# Side-chain changes in a minibinder against a dirigent protein

Our target was a dirigent protein from Apatococcus.

Target sequence: MSLIAGTSAASEKMVLLVYIASTATLPANISIGAAVGQTYITNFFVTDYQTNATLGTELGFCTGLQPQGASQCLNTITFATGTVQVSGLTYPPGGQFTNPITDGVLAVTGGTGLYTGAKGYYQEFAVPHTGPHPPANGVILAIDY

Starting binder sequence: MFTKRQKKELVEALLEFLVYIVKTSELSEEEEKEFIKEFLRKMAKIFDLDPDELGAKFLKRLRR

The predicted pose of the binder on its target:
């Protein structure tokens, strides 16, 4: 299920869960982390995990900061109703289910349109193979606008 | 931080997602259990919730 946008005039915080399917060609070894100083482009479709409907796109870049470790990312998620910008450290998916929760969260740094002044966080997790969905990243996108 | 209403809506949406995964996954039984365990642990940490209470809510929703 995908939940987008608040319906209240009083700054109601909204929580968005979306399914991101990648169409980008990523550098080799990205699943174990970028090399220090390596920059790679993120370019994903953002889809509803139940209906597979396209909700928007995510475009940005990440730069490796630690060998087989953290990368700094700056990404913009574009929906029909506006954009949301996120940034912070990500980690290779290898340990994602076991440990790196506190450091693998991107901050919502702002937005445009409906999401002007947005704050919140963005948490990736691996989504296993399910029926119609190829392997992909799941995302918890929680925003306050 | 999340309001009480937003936390409730998030938890409900994430539990619905997890039920969807259980019903549609191509994982082995062992892999599925590990995925569920780690997903619930992450949710509990993110929302500052008791993982046992969250697990109970998941099981209740799964049995519907």
């Amino acid at each position: 299920m995908s939940l987008i946008a608040g319906t209240s005039a009083a700054s109601e915080k909204m929580v968005l869960l979306v399914y991101i399917a990648s169409t980008a060609t990523l550098p080799a070894n990205i699943s174990i982390g970028a090399a220090v100083g390596q920059t790679y482009i993120t370019n994903f479709f953002v889809t509803d995990y139940q209906t597979n409907a396209t909700l928007g796109t995510e475009l940005g870049f990440c730069t490796g900061l630690q060998p087989q470790g953290a990368s700094q990312c700056l990404n913009t998620i574009t929906f029909a109703t506006g954009t949301v910008q996120v940034s912070g450290l990500t980690y290779p998916p290898g340990g994602q289910f076991t440990n790196p929760i506190t450091d693998g969260v991107l901050a919502v740094t702002g937005g445009t349109g409906l999401y002007t002044g947005a704050k919140g966080y963005y948490q990736e997790f691996a989504v296993p193979h399910t029926g119609p969905h190829p392997p992909a990243n799941g995302v918890i996108l929680a925003i306050d606008y | 931080m999340f309001t009480k209403r937003q936390k409730k809506e998030l938890v409900e949406a994430l539990l619905e997602f997890l039920v969807y995964i259980v019903k549609t996954s191509e994982l082995s039984e062992e892999e599925e259990k590990e995925f569920i365990k780690e997903f619930l642990r992450k949710m509990a940490k993110i929302f500052d919730l008791d993982p046992d209470e969250l697990g109970a809510k998941f099981l209740k929703r799964l049995r519907r």

Every structure and outcome here was predicted by computer, and none was tested at the bench.

## Trial 1: A13V + F39H

In the A13V + F39H variant, predicted recognition of the target was poorer than in the starting design, our incumbent. The binder's first helix gained a branched valine, and its second a polar histidine. Neither design could be placed reliably on the target, so no contact explained the decline.

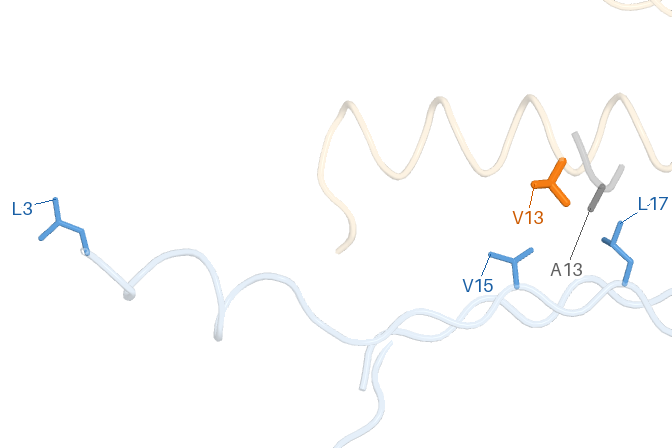
A13V, with the old side chain gray, the new one orange, and target residues Leu3, Val15 and Leu17 blue. These views use one predicted model apiece and draw its polar contacts as dashes; the text counts only contacts that most of the models share.

## Trial 2: E16Q + F39E

For E16Q + F39E, the affinity prediction was a decline from the incumbent. The binder lost a negative charge in helix 1 and traded an aromatic ring for an acid in helix 2. Losing hydrophobic surface may have mattered, but the binding geometry remained uncertain.

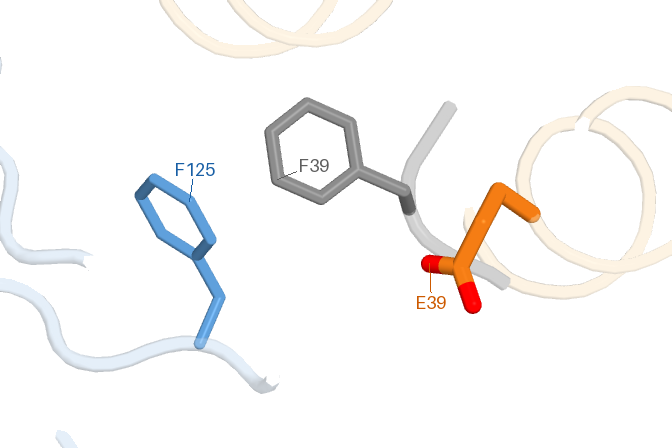
F39E, shown with the target's Phe125.

## Trial 3: R5H + E38L

Against the incumbent, R5H + E38L lost on computed affinity. Each of these two binder helices gave up a charged side chain. With no dependable model of the complex, we could not say what either had touched.

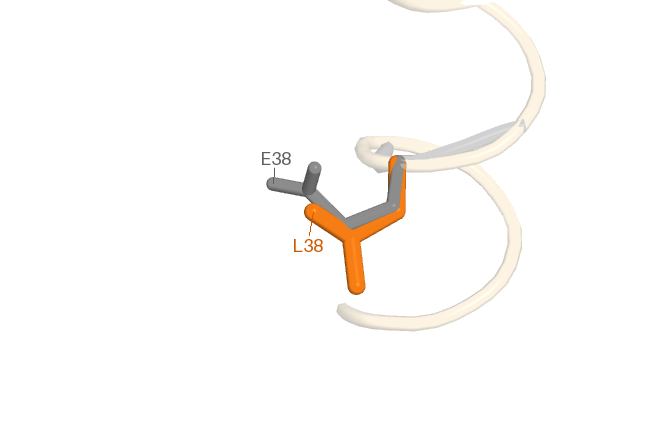
E38L, with the old binder laid onto the new pose and no target residue close enough to draw.

## Trial 4: R5K + L40I

The R5K + L40I changes seemed to do nothing for predicted binding, so the starting design stayed. Both were conservative, keeping a positive charge in the binder's first helix and an aliphatic group in its second. The interface was still unresolved.

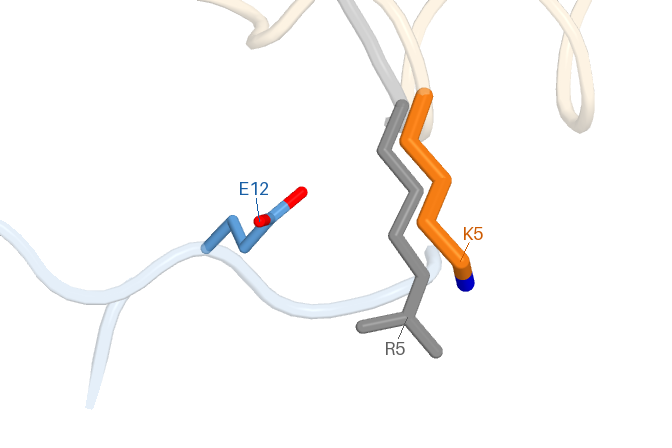
R5K, shown with the target's Glu12.

## Trial 5: Y20L + K42P

Carrying Y20L + K42P, the binder was predicted to bind less well than the incumbent. Helix 1 lost an aromatic ring, and helix 2 received a proline, which lacks the amide hydrogen that helices depend on. A disturbed helix was plausible, though there were no trustworthy contacts to consult.

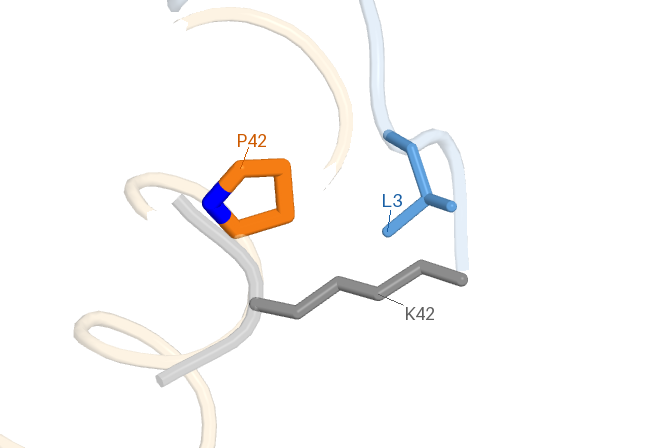
K42P and the target's Leu3, with the old binder superimposed on the new pose.

## Trial 6: F17V + I21F

In the F17V + I21F variant, modelled recognition fell below the incumbent's. In effect, the pair moved a phenyl ring one turn along the binder's first helix. Neither arrangement docked convincingly, which left the reason open.

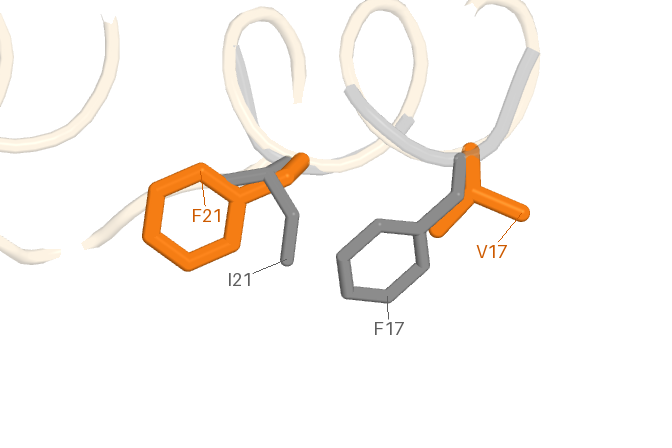
F17V + I21F, with the old binder overlaid on the new pose and no target residue within drawing range.

## Trial 7: Y20F + E26Q

For Y20F + E26Q, expected affinity showed no real departure from the incumbent, which we kept. The binder shed a hydroxyl in helix 1 and a charge in the following loop, and still had no well-defined position on the target.

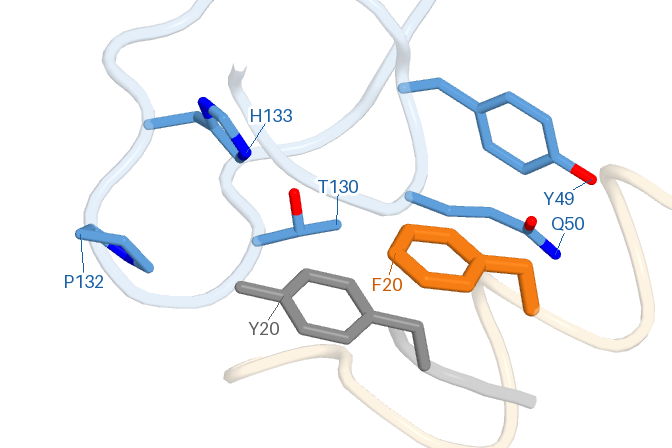
Y20F among target residues Tyr49, Gln50, Thr130, Pro132 and His133.

## Trial 8: E26T + E38D

Against the incumbent, E26T + E38D roughly tied on predicted affinity and was set aside. The binder's loop glutamate became a small, neutral threonine, while an acid in helix 2 was shortened by one carbon. Their partners on the target, if any, remained unclear.

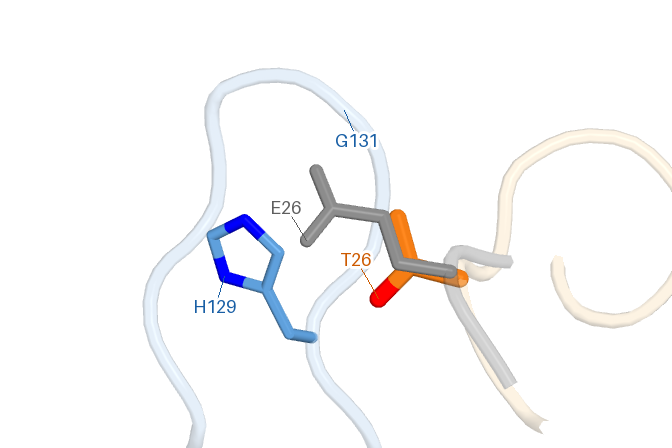
E26T, shown with the target's His129 and Gly131.

## Trial 9: T24D + K42H

The T24D + K42H changes seemed to hurt predicted binding. An acid arrived at the end of the binder's first helix, and a lysine left the second. Both made the net charge more negative, but without a credible interface we could not link that to the result.

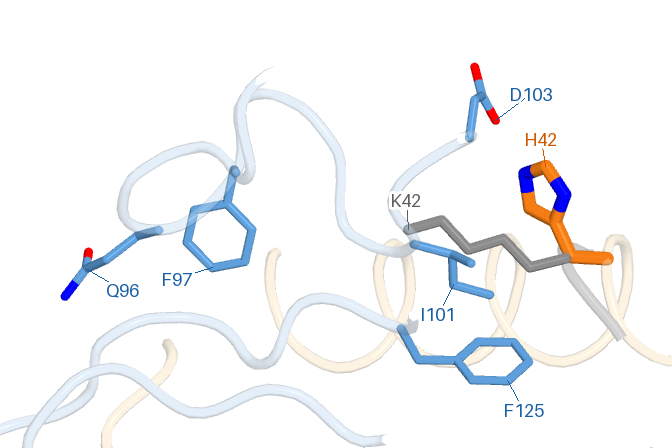
K42H among target residues Gln96, Phe97, Ile101, Asp103 and Phe125.

## Trial 10: Q6N + T24K

Carrying Q6N + T24K, the binder was essentially unchanged in computed binding. Unlike the incumbent, this variant did offer contacts to examine. In its first helix, Asn6 just grazed the target's Glu12 and Lys13, while Lys24 found no consistent partner. So light a touch presumably added little, and the pair was dropped.

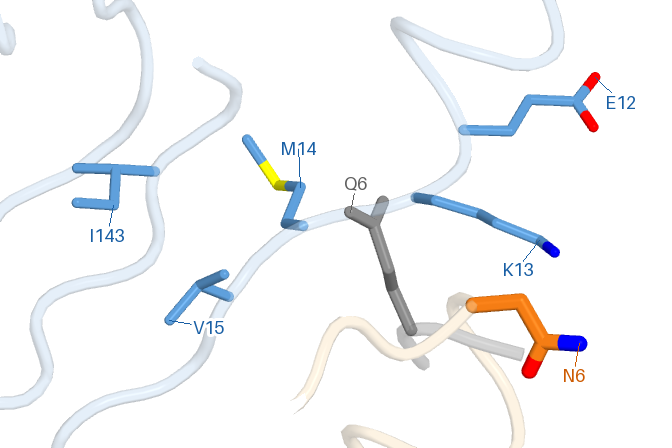
Q6N with target residues Glu12, Lys13, Met14, Val15 and Ile143.

## Trial 11: L10N + E26Q

In the L10N + E26Q variant, predicted recognition was about equal to that of the incumbent, still the starting design. Neutral amides replaced a leucine in the binder's first helix and an acid in its loop. With neither complex well defined, the tie told us little about either position.

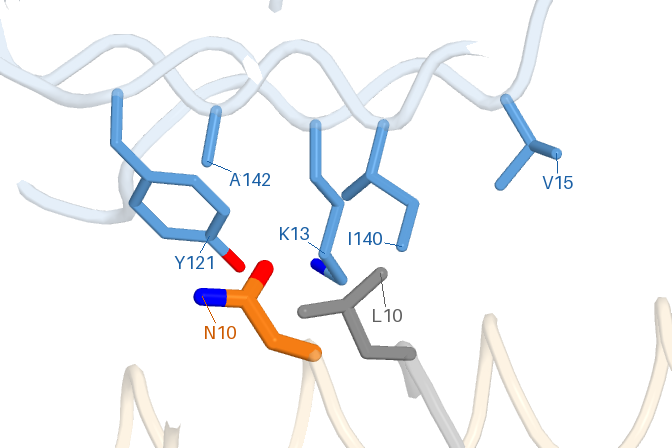
L10N with target residues Lys13, Val15, Tyr121, Ile140 and Ala142.

## Trial 12: F35L + K45E

For F35L + K45E, computed affinity declined from the incumbent's. Both changes lay in the binder's second helix, one removing a ring and the other reversing a charge. The placement was too uncertain to supply an explanation.

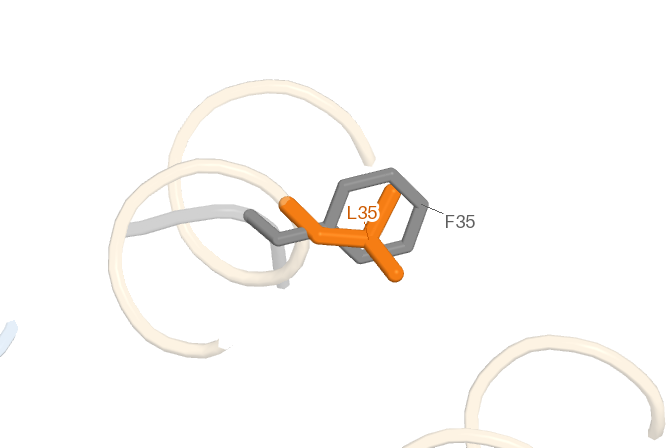
F35L, with the old binder laid onto the new pose and no target residue near enough to show.

## Trial 13: E26D + F35Y

Against the incumbent, E26D + F35Y won on predicted affinity. Where the binder's Glu26 and Phe35 had no assignable partners, both replacements engaged one stretch of the target. In the binder's loop, Asp26 rested against the target's His129 and hydrogen-bonded to it, both backbone to backbone and through a side chain. In helix 2, Tyr35 lay against the target's Pro128 and hydrogen-bonded to the backbone of its Ala126.

Why might that chemistry suit this site? Tyrosine keeps a ring that can cover proline and adds a hydroxyl that can reach exposed backbone, while aspartate holds its acid closer to the chain than glutamate does. Together they may have pinned the binder in place, although we could not divide the credit. This variant became the incumbent.

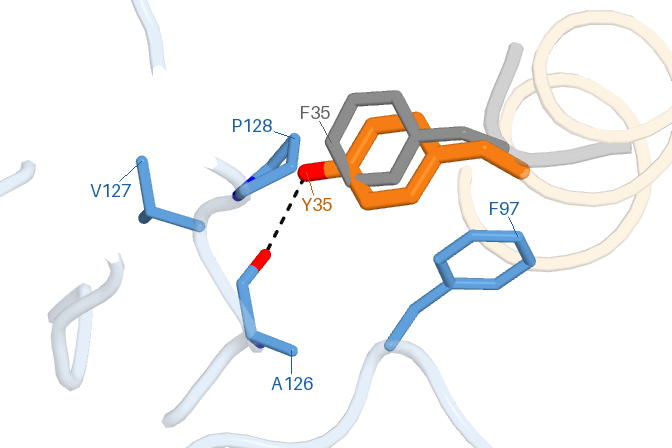
F35Y with target residues Phe97, Ala126, Val127 and Pro128.

## Trial 14: E9F + Y20F

The E9F + Y20F changes seemed to make no difference to modelled binding and were not kept. In the binder's first helix, Phe9 leaned on the target's Met14, as Glu9 had. The binder's Phe20 retained the tyrosine's contact with target Tyr49 and also reached target Gln50. Apparently, making these largely existing contacts more hydrophobic was not enough.

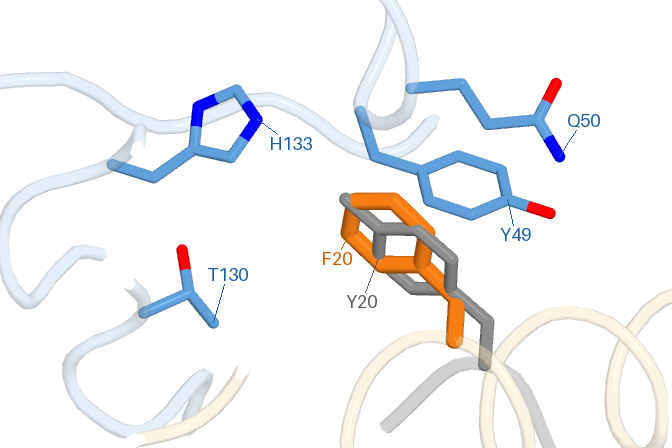
Y20F with target residues Tyr49, Gln50, Thr130 and His133.

## Trial 15: T3S + K42R

Carrying T3S + K42R, the binder was expected to bind about as well as the incumbent, which stayed. In the binder's opening loop, Ser3 hydrogen-bonded to target Glu12, whereas Thr3 had made no lasting contact. In helix 2, Lys42 had formed a salt bridge with target Asp103; Arg42 instead lay against target Ile101 and hydrogen-bonded to its backbone. The new interactions may simply have offset the lost ion pair.

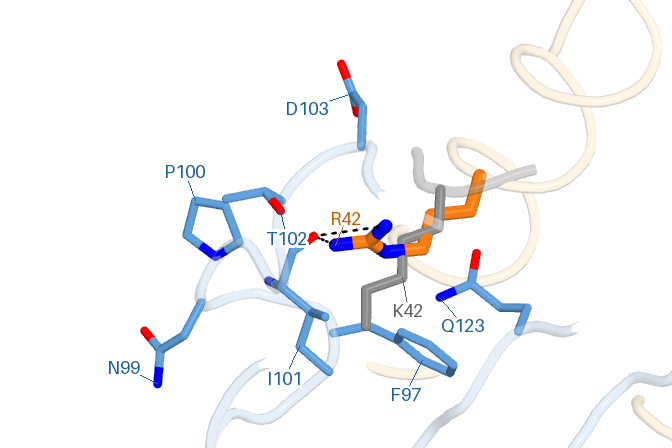
K42R among target residues including Phe97, Ile101, Asp103 and Gln123.

## Trial 16: Y20F + M43Q

In the Y20F + M43Q variant, predicted recognition improved over the incumbent's. The binder's Tyr20 had touched target Tyr49, and Phe20 extended that contact to the target's loop residues Gln50 and Thr130. In the binder's second helix, Met43 had lacked a regular partner, but the amide of Gln43 hydrogen-bonded to Gln123 on a target strand.

The interface shifted elsewhere, too. Binder residues Ala13, Ile46 and Phe47 picked up the target's Leu16, Val105 and Tyr121, respectively. Meanwhile, binder Leu10 left target Ala142, and binder Glu31 and Glu34 left target Phe97.

Because Y20F had twice appeared in ties, it was tempting to credit the glutamine, but M43Q was never tried alone. Both changes went forward.

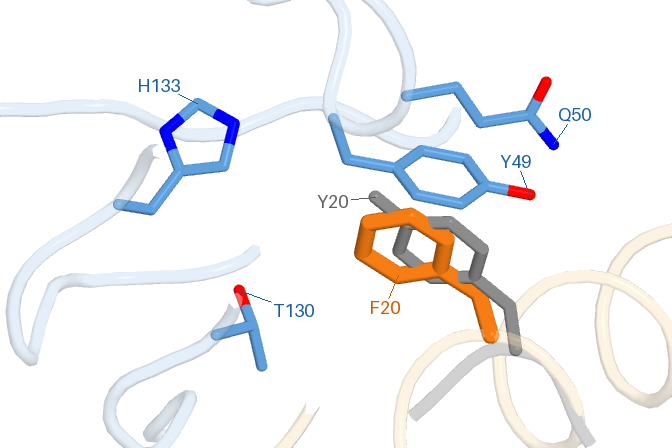
Y20F, shown with the target's Tyr49, Gln50, Thr130 and His133.

## Trial 17: L10I + A13R

For L10I + A13R, the affinity prediction was a large improvement over the incumbent, and both changes were kept. In the binder's first helix, Leu10 and Ala13 had each touched Leu16 on a target strand. Ile10 held that contact and added target Val15, while Arg13 also lay against target Leu16. Around them, binder Glu9 gained target Val15, and binder Leu14 and Phe47 closed in on target Leu16.

Notice that the arginine made no salt bridge. Its long aliphatic stem, together with isoleucine's different branching, may have given a snugger fit around this hydrophobic patch, though their separate contributions were unknown.

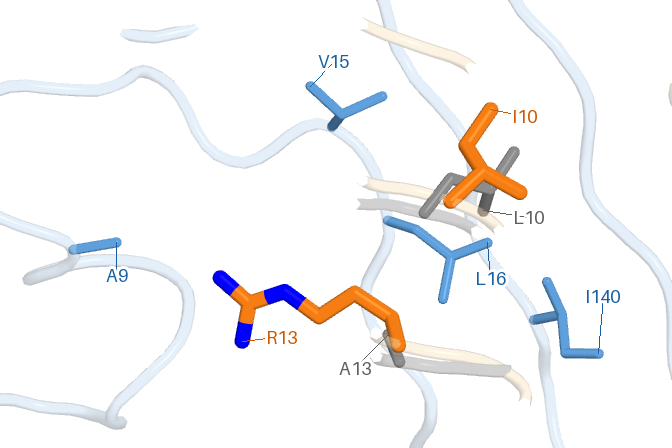
L10I + A13R with target residues Ala9, Val15, Leu16 and Ile140.

## What this target wanted from a binder

The best design came from trial 17. It carried L10I + A13R + Y20F + E26D + F35Y + M43Q and was predicted to bind far better than the start.

Final binder sequence: MFTKRQKKEIVERLLEFLVFIVKTSDLSEEEEKEYIKEFLRKQAKIFDLDPDELGAKFLKRLRR

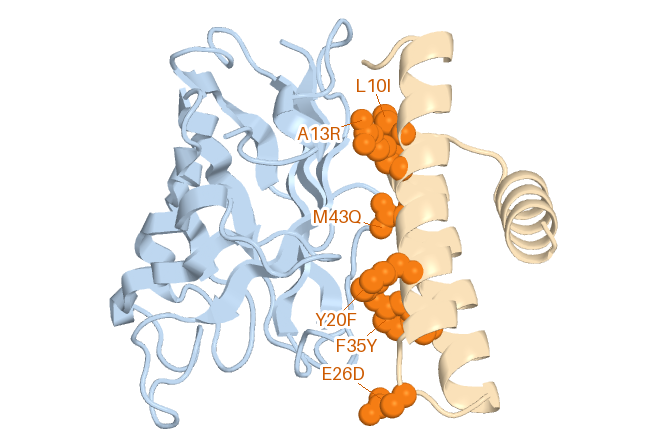
The final complex, with the target pale blue, the binder pale orange, and side chains that differ from the start as orange spheres.

So what did the predictions favor? First, they favored nonpolar cover for the target's strands and their edges. The binder's Ile10, Leu14, Phe47 and long Arg13 surrounded target Leu16. Aromatic rings extended that cover, with binder Phe2 on target Val15 and Tyr121, binder Phe17 on target Val18, Tyr49 and Phe125, and binder Phe39 on target Phe125 and Ile140.

Second, they favored a grip on the target loop from Pro128 to Pro132. The binder supplied a ring at Phe20, backbone hydrogen bonds from Thr24 and the short, acidic Asp26, and a hydroxyl-bearing ring at Tyr35. Third, they favored polar partners for polar groups, with binder Gln43, Glu16 and Gln6 hydrogen-bonding to target Gln123, Gln50 and Asp144, respectively.

What to avoid was less certain, since every loss involved paired changes and an unresolved interface. Still, the predictions disfavored variants that put proline in the binder's second helix or gave up its large hydrophobic rings at positions 17, 35 or 39.